# Side-chain swaps in a minibinder against a DinB-like protein

The target is a DinB-like domain-containing protein from Exiguobacterium.

Target sequence: MRHELTELQFAIDYYKSLERLSGEEWELPLAVDKWTVQECVSHLFLWDRYYLDHAVSKLPDERLTLVQTDYDEFNRLAVEYAHHIDALALLKKAIGVRRELVTLLDRLTDEQYERTYEGTFQPKVFVESFIAHDHHHQDQIDAALARLKRN

Starting binder sequence: NRRRRRRRRIEEIFERIGKKVARKLKKKIEERGGNVSEEELREILKELFQDDYEEVLEDYDDEEDRKEVRKLFKQAFNKILFFVIIFYFMSRQ

The two are predicted to dock like this:
């Protein structure tokens, strides 16, 4: 397995570490007027699902189904989704989608992994970007939980 | 081999150019308060890369080398685009 895919896979361990959070911790805002922990996890899950469904699941076929995305509207819907699902059910979904992403990306040859599909999507760049995206939000969640513990 | 060495050299050039372009792009987005569409973002990124891309391409006469330059430019361009989309548009609350 490529090293960067093992880094993408680390999100599964991170999600498992959240299984023991209390209801108070799940509802904790990341900062004043920002998403809660649960809303942030929903956001991570739904972007993984979007790229699984519309890009990664179709590789190495050249035709994808990515569409022009209103990022603010997508994020608003992801936040709303968090309000209608149990936190542990959400984690199970997030783990499942991430596992499938890693499995499908690991099947690609080096050429397929580095190829540009439909002029815009590159699996290698997607992986590098989502590793950084994971760390960004994991740092936010960890900082919020740490502040709560101090109080 | 010689082609692999040349590919690595081109990659390093675009990594250096990409860092410069990313800093300029971040500044332009901040000046607009993040009010930039994806289409506008692509156009700004094209403008920021244009002179450097043309200079790199002019350094290579061999068509296989020029194909490699174009390929590696697209990779650098798409990498910056994806990172900016993720951190300015996907991650904003």
């Amino acid at each position: 397995m490529r090293h960067e895919l093992t880094e993408l896979q680390f999100a599964i361990d991170y999600y498992k570490s959240l299984e023991r959070l209390s209801g108070e911790e799940w509802e904790l805002p990341l900062a004043v007027d920002k998403w809660t922990v649960q809303e942030c996890v929903s956001h991570l899950f739904l972007w993984d699902r979007y790229y699984l469904d519309h890009a990664v699941s179709k590789l190495p076929d050249e035709r994808l189904t990515l569409v022009q995305t209103d990022y603010d509207e997508f994020n608003r819907l992801a936040v709303e989704y968090a309000h209608h699902i149990d936190a542990l059910a959400l984690l199970k979904k997030a783990i499942g989608v991430r596992r499938e992403l890693v499995t499908l990306l690991d099947r690609l040859t080096d050429e397929q992994y580095e190829r540009t599909y439909e002029g815009t999507f590159q699996p290698k760049v997607f992986v590098e970007s989502f590793i950084a995206h994971d760390h960004h939000h994991q740092d936010q969640i960890d900082a919020a939980l740490a502040r709560l513990k101090r109080n | 081999n010689r082609r692999r060495r040349r590919r690595r050299r081109i990659e390093e050039i675009f990594e250096r150019i990409g860092k410069k372009v990313a800093r300029k792009l971040k500044k332009k987005i901040e000046e607009r308060g993040g009010n930039v569409s994806e289409e506008e973002l692509r156009e700004i990124l094209k403008e920021l890369f244009q002179d450097d891309y043309e200079e790199v391409l002019e350094d290579y006469d061999d068509e296989e080398d020029r194909k490699e330059v174009r390929k590696l430019f697209k990779q650098a361009f798409n990498k910056i685009l994806f990172f900016v989309i993720i951190f300015y548009f996907m991650s904003r609350q």

All structures and effects on binding described here were computed, and none was measured experimentally.

1. The binder swaps Ile85Leu + Arg92Ile were computed to be strongly unfavorable, so the starting design remained the baseline. Leucine kept isoleucine's contact with target Tyr71, but position 92 lost its salt bridge to target Asp72. The missing charge pair seemed the likelier cause.

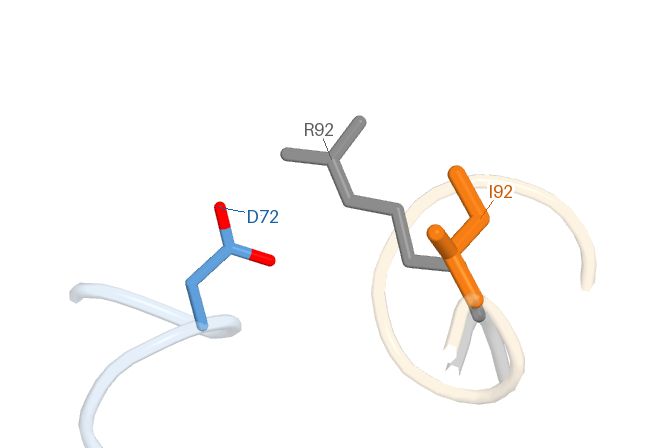
Arg92Ile near target Asp72, with the old side chain gray, the new one orange and the target blue. Dashes in these pictures mark polar contacts in a single prediction; the text counts only contacts that most of the models share.

2. With Gln75Arg + Phe87Asp, computed binding went down sharply. Gln75 had only grazed target Gln122, while Phe87 had rested against target Ala132 and His136. Trading that ring for a charge may have been costly, but the variant could not be placed reliably on the target.

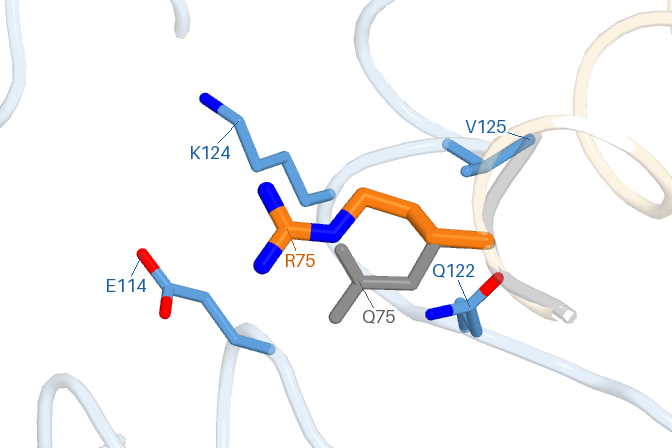
Gln75Arg with target Glu114, Gln122, Lys124 and Val125.

3. Lys74Glu + Asn78Leu was expected to help and became the baseline. Both original residues, on the binder's third helix, had made little contact. Glu74 now hydrogen-bonded to target Thr116, and Leu78 laid a nonpolar surface against target Thr116, Thr120 and Val125. Binder Lys71 also gained a salt bridge to target Glu114.

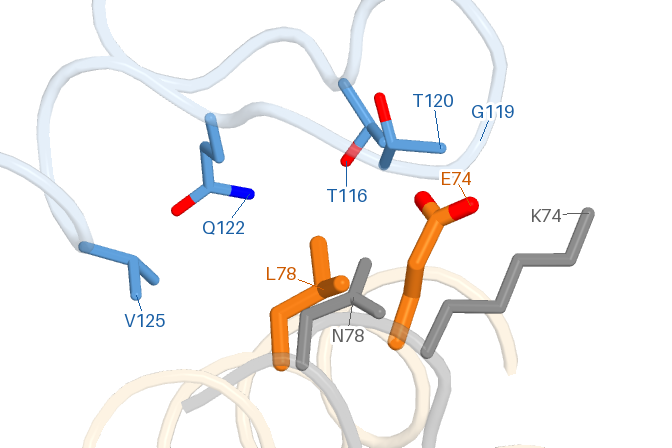
Asn78Leu and Lys74Glu with target Thr116, Thr120 and Val125.

4. Glu38Ile + Phe82Thr left computed binding about the same and was not kept. Ile38 touched target Tyr71 without glutamate's hydrogen bond. Phe82 had contacted target Tyr51, Phe121, Val125 and Ser129, whereas threonine reached only Val125. New contacts, from binder Met90 to target His133 and binder Gln93 to target Gln140, may have compensated.

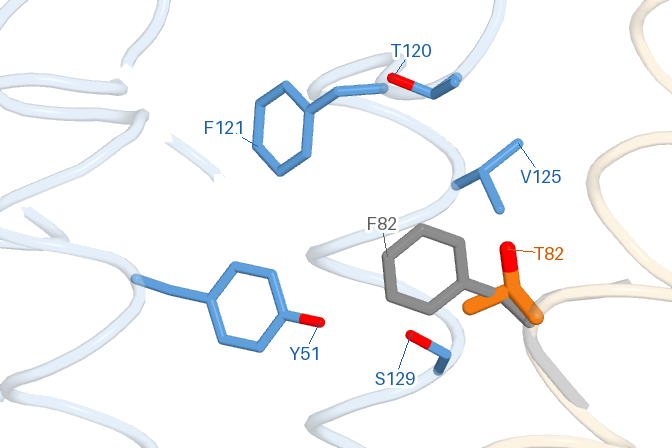
Phe82Thr with target Tyr51, Phe121, Val125 and Ser129.

5. Asp61Lys + Ser91Asp was computed to be roughly neutral, leaving the baseline in place. Position 61 had no stable target contact either way. Ser91 had hydrogen-bonded to target His133, and aspartate added target His43 and His137. The contacts did not explain why this richer network brought no clear gain.

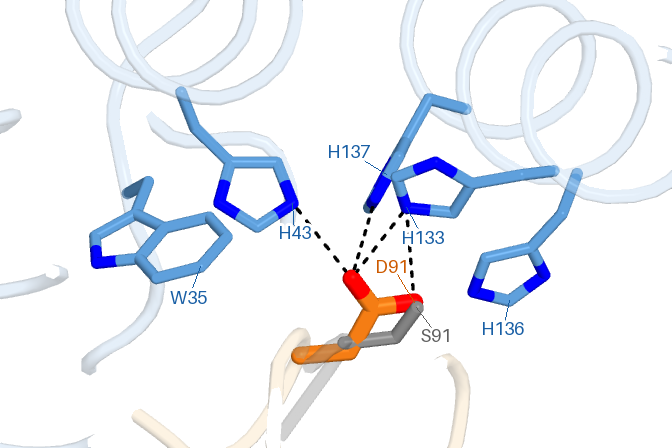
Ser91Asp with target His43, His133 and His137.

6. Computed binding went down with Phe82Met + Met90Leu. Met82 exchanged target Phe121 for Phe130. Leu90 stayed against target Trp47 and Tyr71 and gained a backbone hydrogen bond with target His43, but left Phe130. Binder Ser91 also lost its bond to target His133, suggesting that similarly greasy side chains of different shape fitted less well.

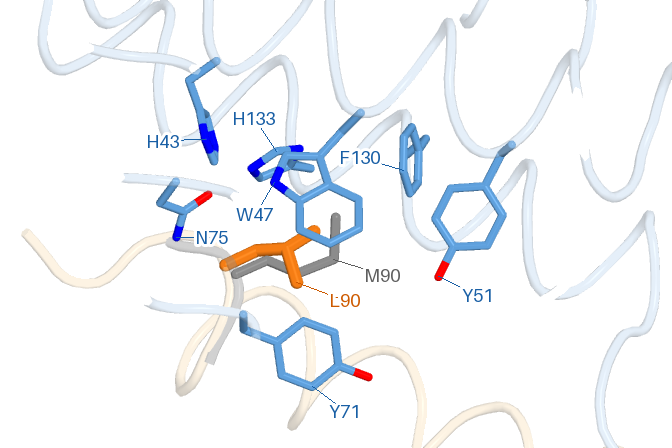
Met90Leu with target His43, Trp47, Tyr71 and Phe130.

7. Arg7Asn + Leu78His was expected to hurt. Arg7 had only a faint contact to lose, but His78 gave up leucine's fit against target Thr116, Thr120 and Val125 and merely brushed Gly119. The links from binder Lys71 and Glu74 to target Glu114 and Thr116 vanished too. A polar ring probably suited this patch poorly.

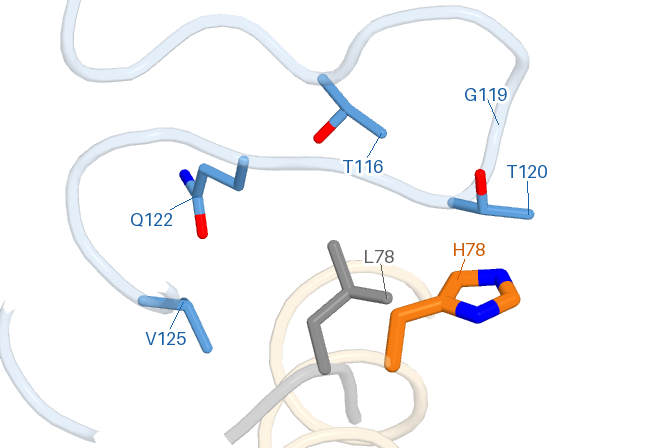
Leu78His with target Thr116, Gly119, Thr120 and Val125.

8. Leu78Lys + Lys79Ile was computed to be highly unfavorable. The step put a charge where leucine had nestled and removed the lysine that paired with target Glu128. Either could have mattered, and no dependable bound structure emerged to show the new contacts.

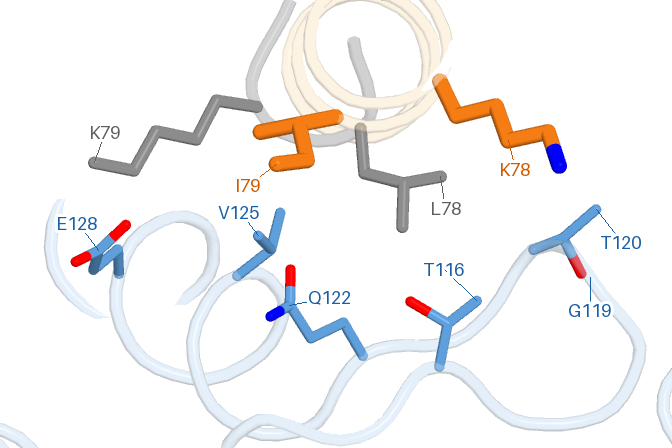
Leu78Lys and Lys79Ile with target Thr116, Thr120, Val125 and Glu128.

9. With Phe83Leu + Ser91Asp, computed binding went up, and both swaps were carried forward. Leu83 met target Ser129, where the baseline's phenylalanine had made no lasting contact. Asp91 again bonded to target His43, His133 and His137, while binder Phe87 shifted from target Ala132 to His133. Since Asp91 brought no clear gain in step 5, the benefit may have come from Leu83 or the combination.

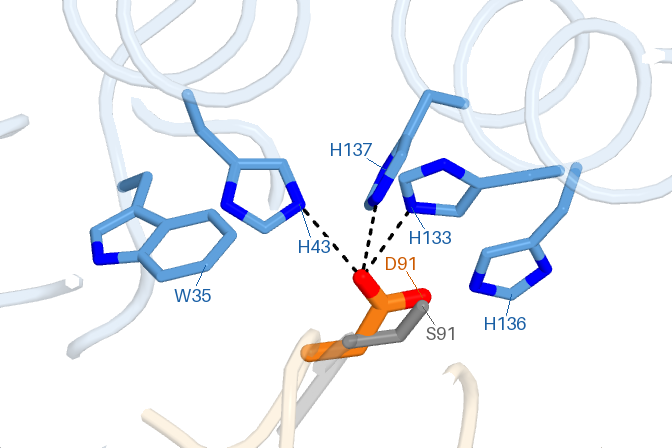
Ser91Asp among target Trp35, His43, His133, His136 and His137.

10. Lys71Arg + Ile86Glu was expected to hurt badly. Binder Arg71 failed to keep lysine's salt bridge to target Glu114. Ile86 had sat against target Ser129, Phe130 and His133, and glutamate retained only Ser129. Placing a carboxylate beside that largely aromatic surface probably added to the cost.

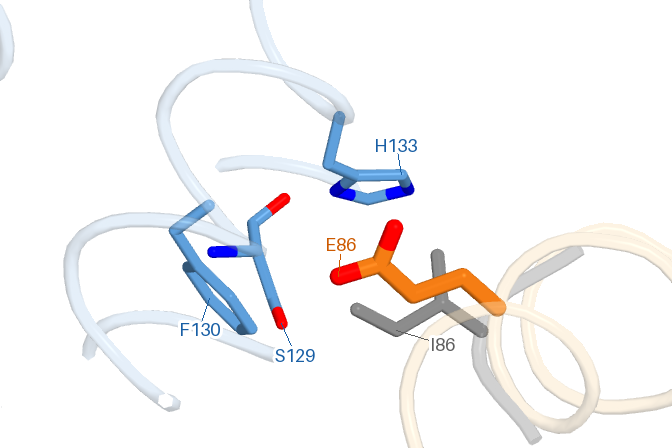
Ile86Glu with target Ser129, Phe130 and His133.

11. Arg9Glu + Ser37Thr + Asp61Lys + Gln75Tyr was computed to be favorable, and all four entered the baseline. The first three positions had no persistent target contact before or after. Binder Tyr75 traded glutamine's hydrogen bond to target Gln122 for one to Glu128, and lay along target Lys124, Val125 and Glu128. That broader contact was a plausible source of the gain, though it was not tested alone.

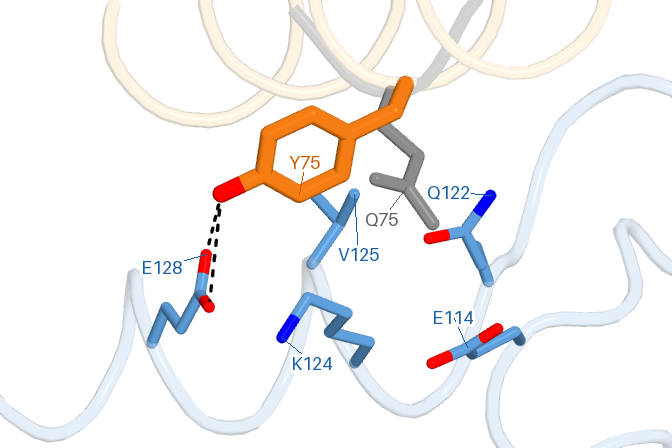
Gln75Tyr with target Gln122, Lys124, Val125 and Glu128.

12. Glu74Arg + Leu78Thr sent computed binding down. Arg74 still touched target Thr116 but lacked glutamate's hydrogen bond, perhaps because arginine cannot accept one from a hydroxyl. The smaller Thr78 met target Val125 instead of Thr116 and Thr120.

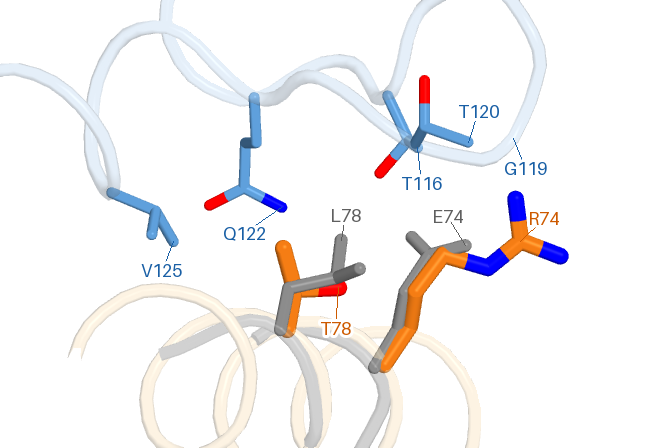
Leu78Thr and Glu74Arg with target Thr116, Thr120 and Val125.

13. Lys71Gln + Asp91Glu was computed to be unfavorable. The neutral glutamine gave up the salt bridge to target Glu114. Glu91 preserved aspartate's hydrogen bonds to the target histidines, although binder Phe87 lost touch with target His133. The missing charge, the longer acid or both could have been responsible.

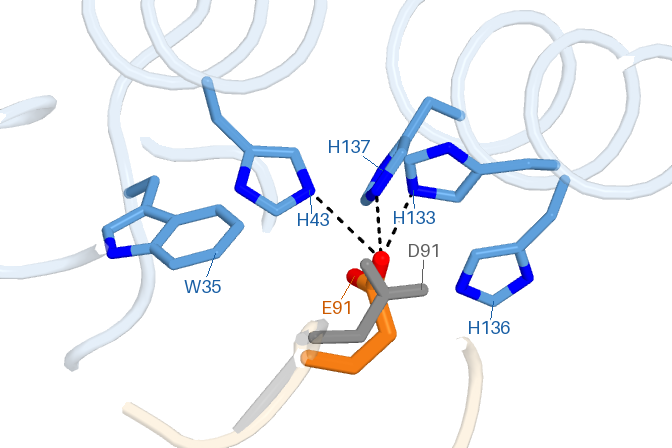
Asp91Glu with target His43, His133 and His137.

14. After Glu38His + Arg42Asn + Arg92Ala + Gln93Glu, computed binding went far down. His38 dropped the hydrogen bond to target Tyr71, while position 42 had little contact to lose. Ala92 gave up the links to target Asp72 and Asn75, and Glu93 lost glutamine's hold on target Trp35 and only skimmed Lys34. Loosening the binder's tail likely contributed.

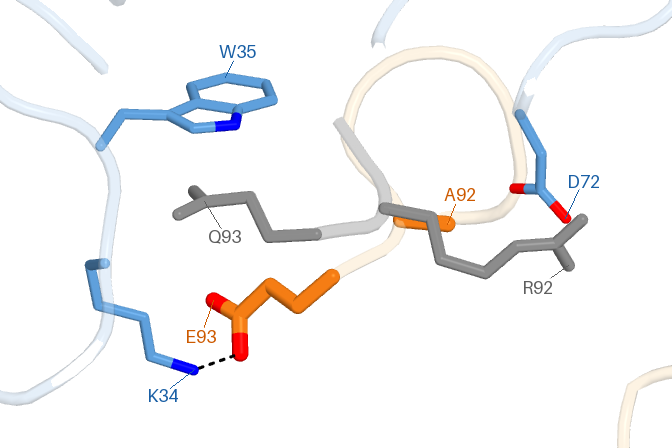
Gln93Glu and Arg92Ala with target Lys34, Trp35 and Asp72.

15. Arg7Phe + Phe82Ala + Ile86Thr + Phe89Ser was expected to hurt severely. Phe7 lost the salt bridge that Arg7 by then made with target Glu114. Ala82 scarcely reached the target, Thr86 kept only target His133, and Ser89 left target Tyr71 for a backbone hydrogen bond with Asn75. Together, the smaller side chains probably buried too little nonpolar surface.

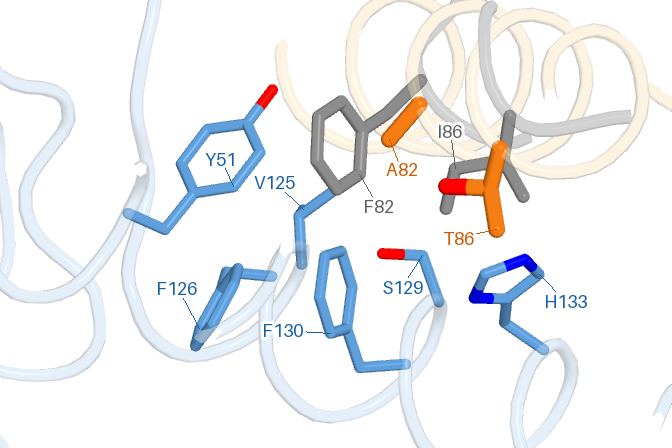
Phe82Ala and Ile86Thr with target Tyr51, Val125, Phe126, Ser129, Phe130 and His133.

16. Computed binding went down with Glu74Asp + Phe82Tyr. The shorter Asp74 lost the hydrogen bond to target Thr116. Tyr82 bonded to the backbone of target Thr120 but left target Tyr51, Phe126, Ser129 and Phe130. The new bond apparently did not repay these losses.

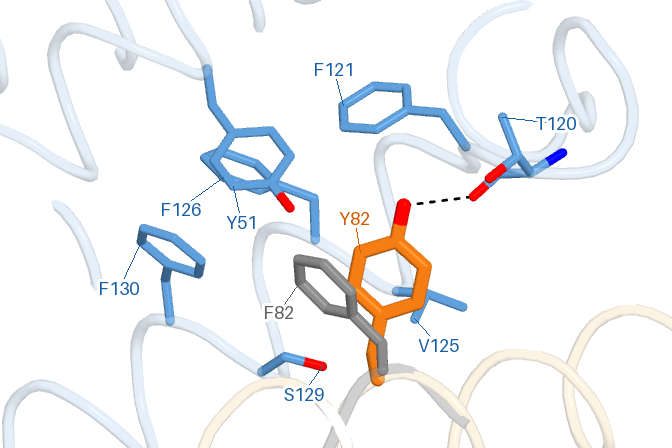
Phe82Tyr with target Tyr51, Thr120, Val125, Phe126 and Phe130.

17. Glu38Asn + Arg42His + Glu74Ile + Arg92Lys was expected to hurt. Asn38 still hydrogen-bonded to target Tyr71, and His42 shed only glancing contacts. Ile74 lost the bond to target Thr116, while Lys92 kept the salt bridge to target Asp72 but not the backbone hydrogen bond with Asn75. Those missing bonds offered a possible explanation.

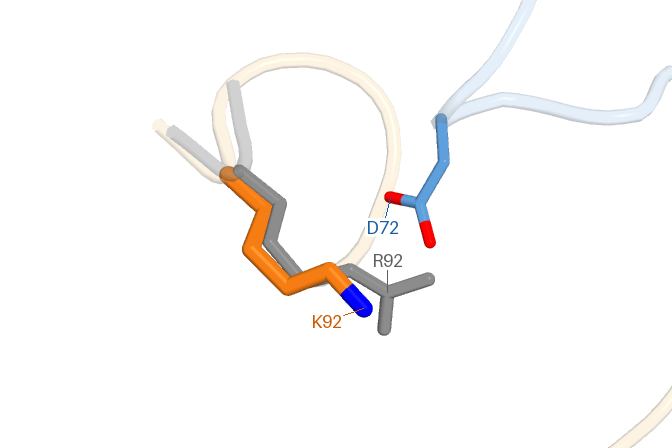
Arg92Lys with target Asp72.

The best design came from step 11, with computed binding far above that of the start. It carried Arg9Glu + Ser37Thr + Asp61Lys + Lys74Glu + Gln75Tyr + Asn78Leu + Phe83Leu + Ser91Asp.

Final binder sequence: NRRRRRRREIEEIFERIGKKVARKLKKKIEERGGNVTEEELREILKELFQDDYEEVLEDYKDEEDRKEVRKLFEYAFLKILFLVIIFYFMDRQ

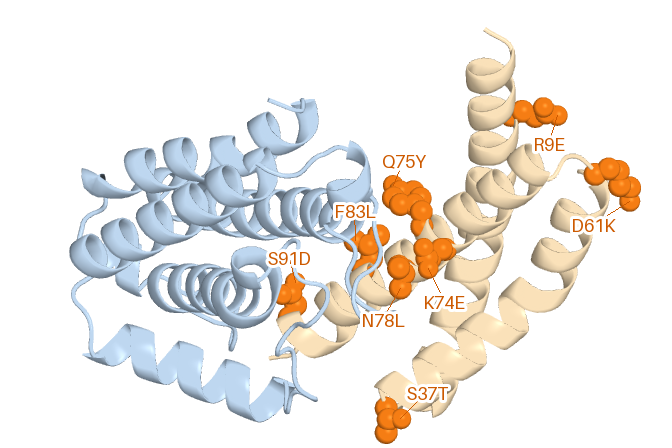
The final complex, with the target pale blue, the binder pale orange and side chains that differ from the start as orange spheres.

The predictions favored a binder whose third helix presented a nonpolar face. Binder Phe82, Leu83, Ile86, Phe87 and Met90 covered target Trp47, Tyr51 and the helix from Val125 to His136, while binder Ile85 and Phe89 met target Tyr71. Earlier in the binder helix, the favored design had leucine at 78 against the target's threonines and tyrosine at 75 alongside target Val125 and Glu128.

Around that face, the predictions favored matched polar partners. Binder Lys71, Lys79 and Arg92 paired with target Glu114, Glu128 and Asp72, respectively. Binder Glu74 reached target Thr116, Asp91 met the target's histidine cluster, and Gln93 held the backbone of target Trp35.

The models argued against charges at binder positions 78, 86 and 87, against removing those salt bridges or replacing Glu74, and against shrinking several nonpolar residues at once, although threonine at 82 was tolerated in one pairing. Because every step combined swaps, each of these preferences remained an inference.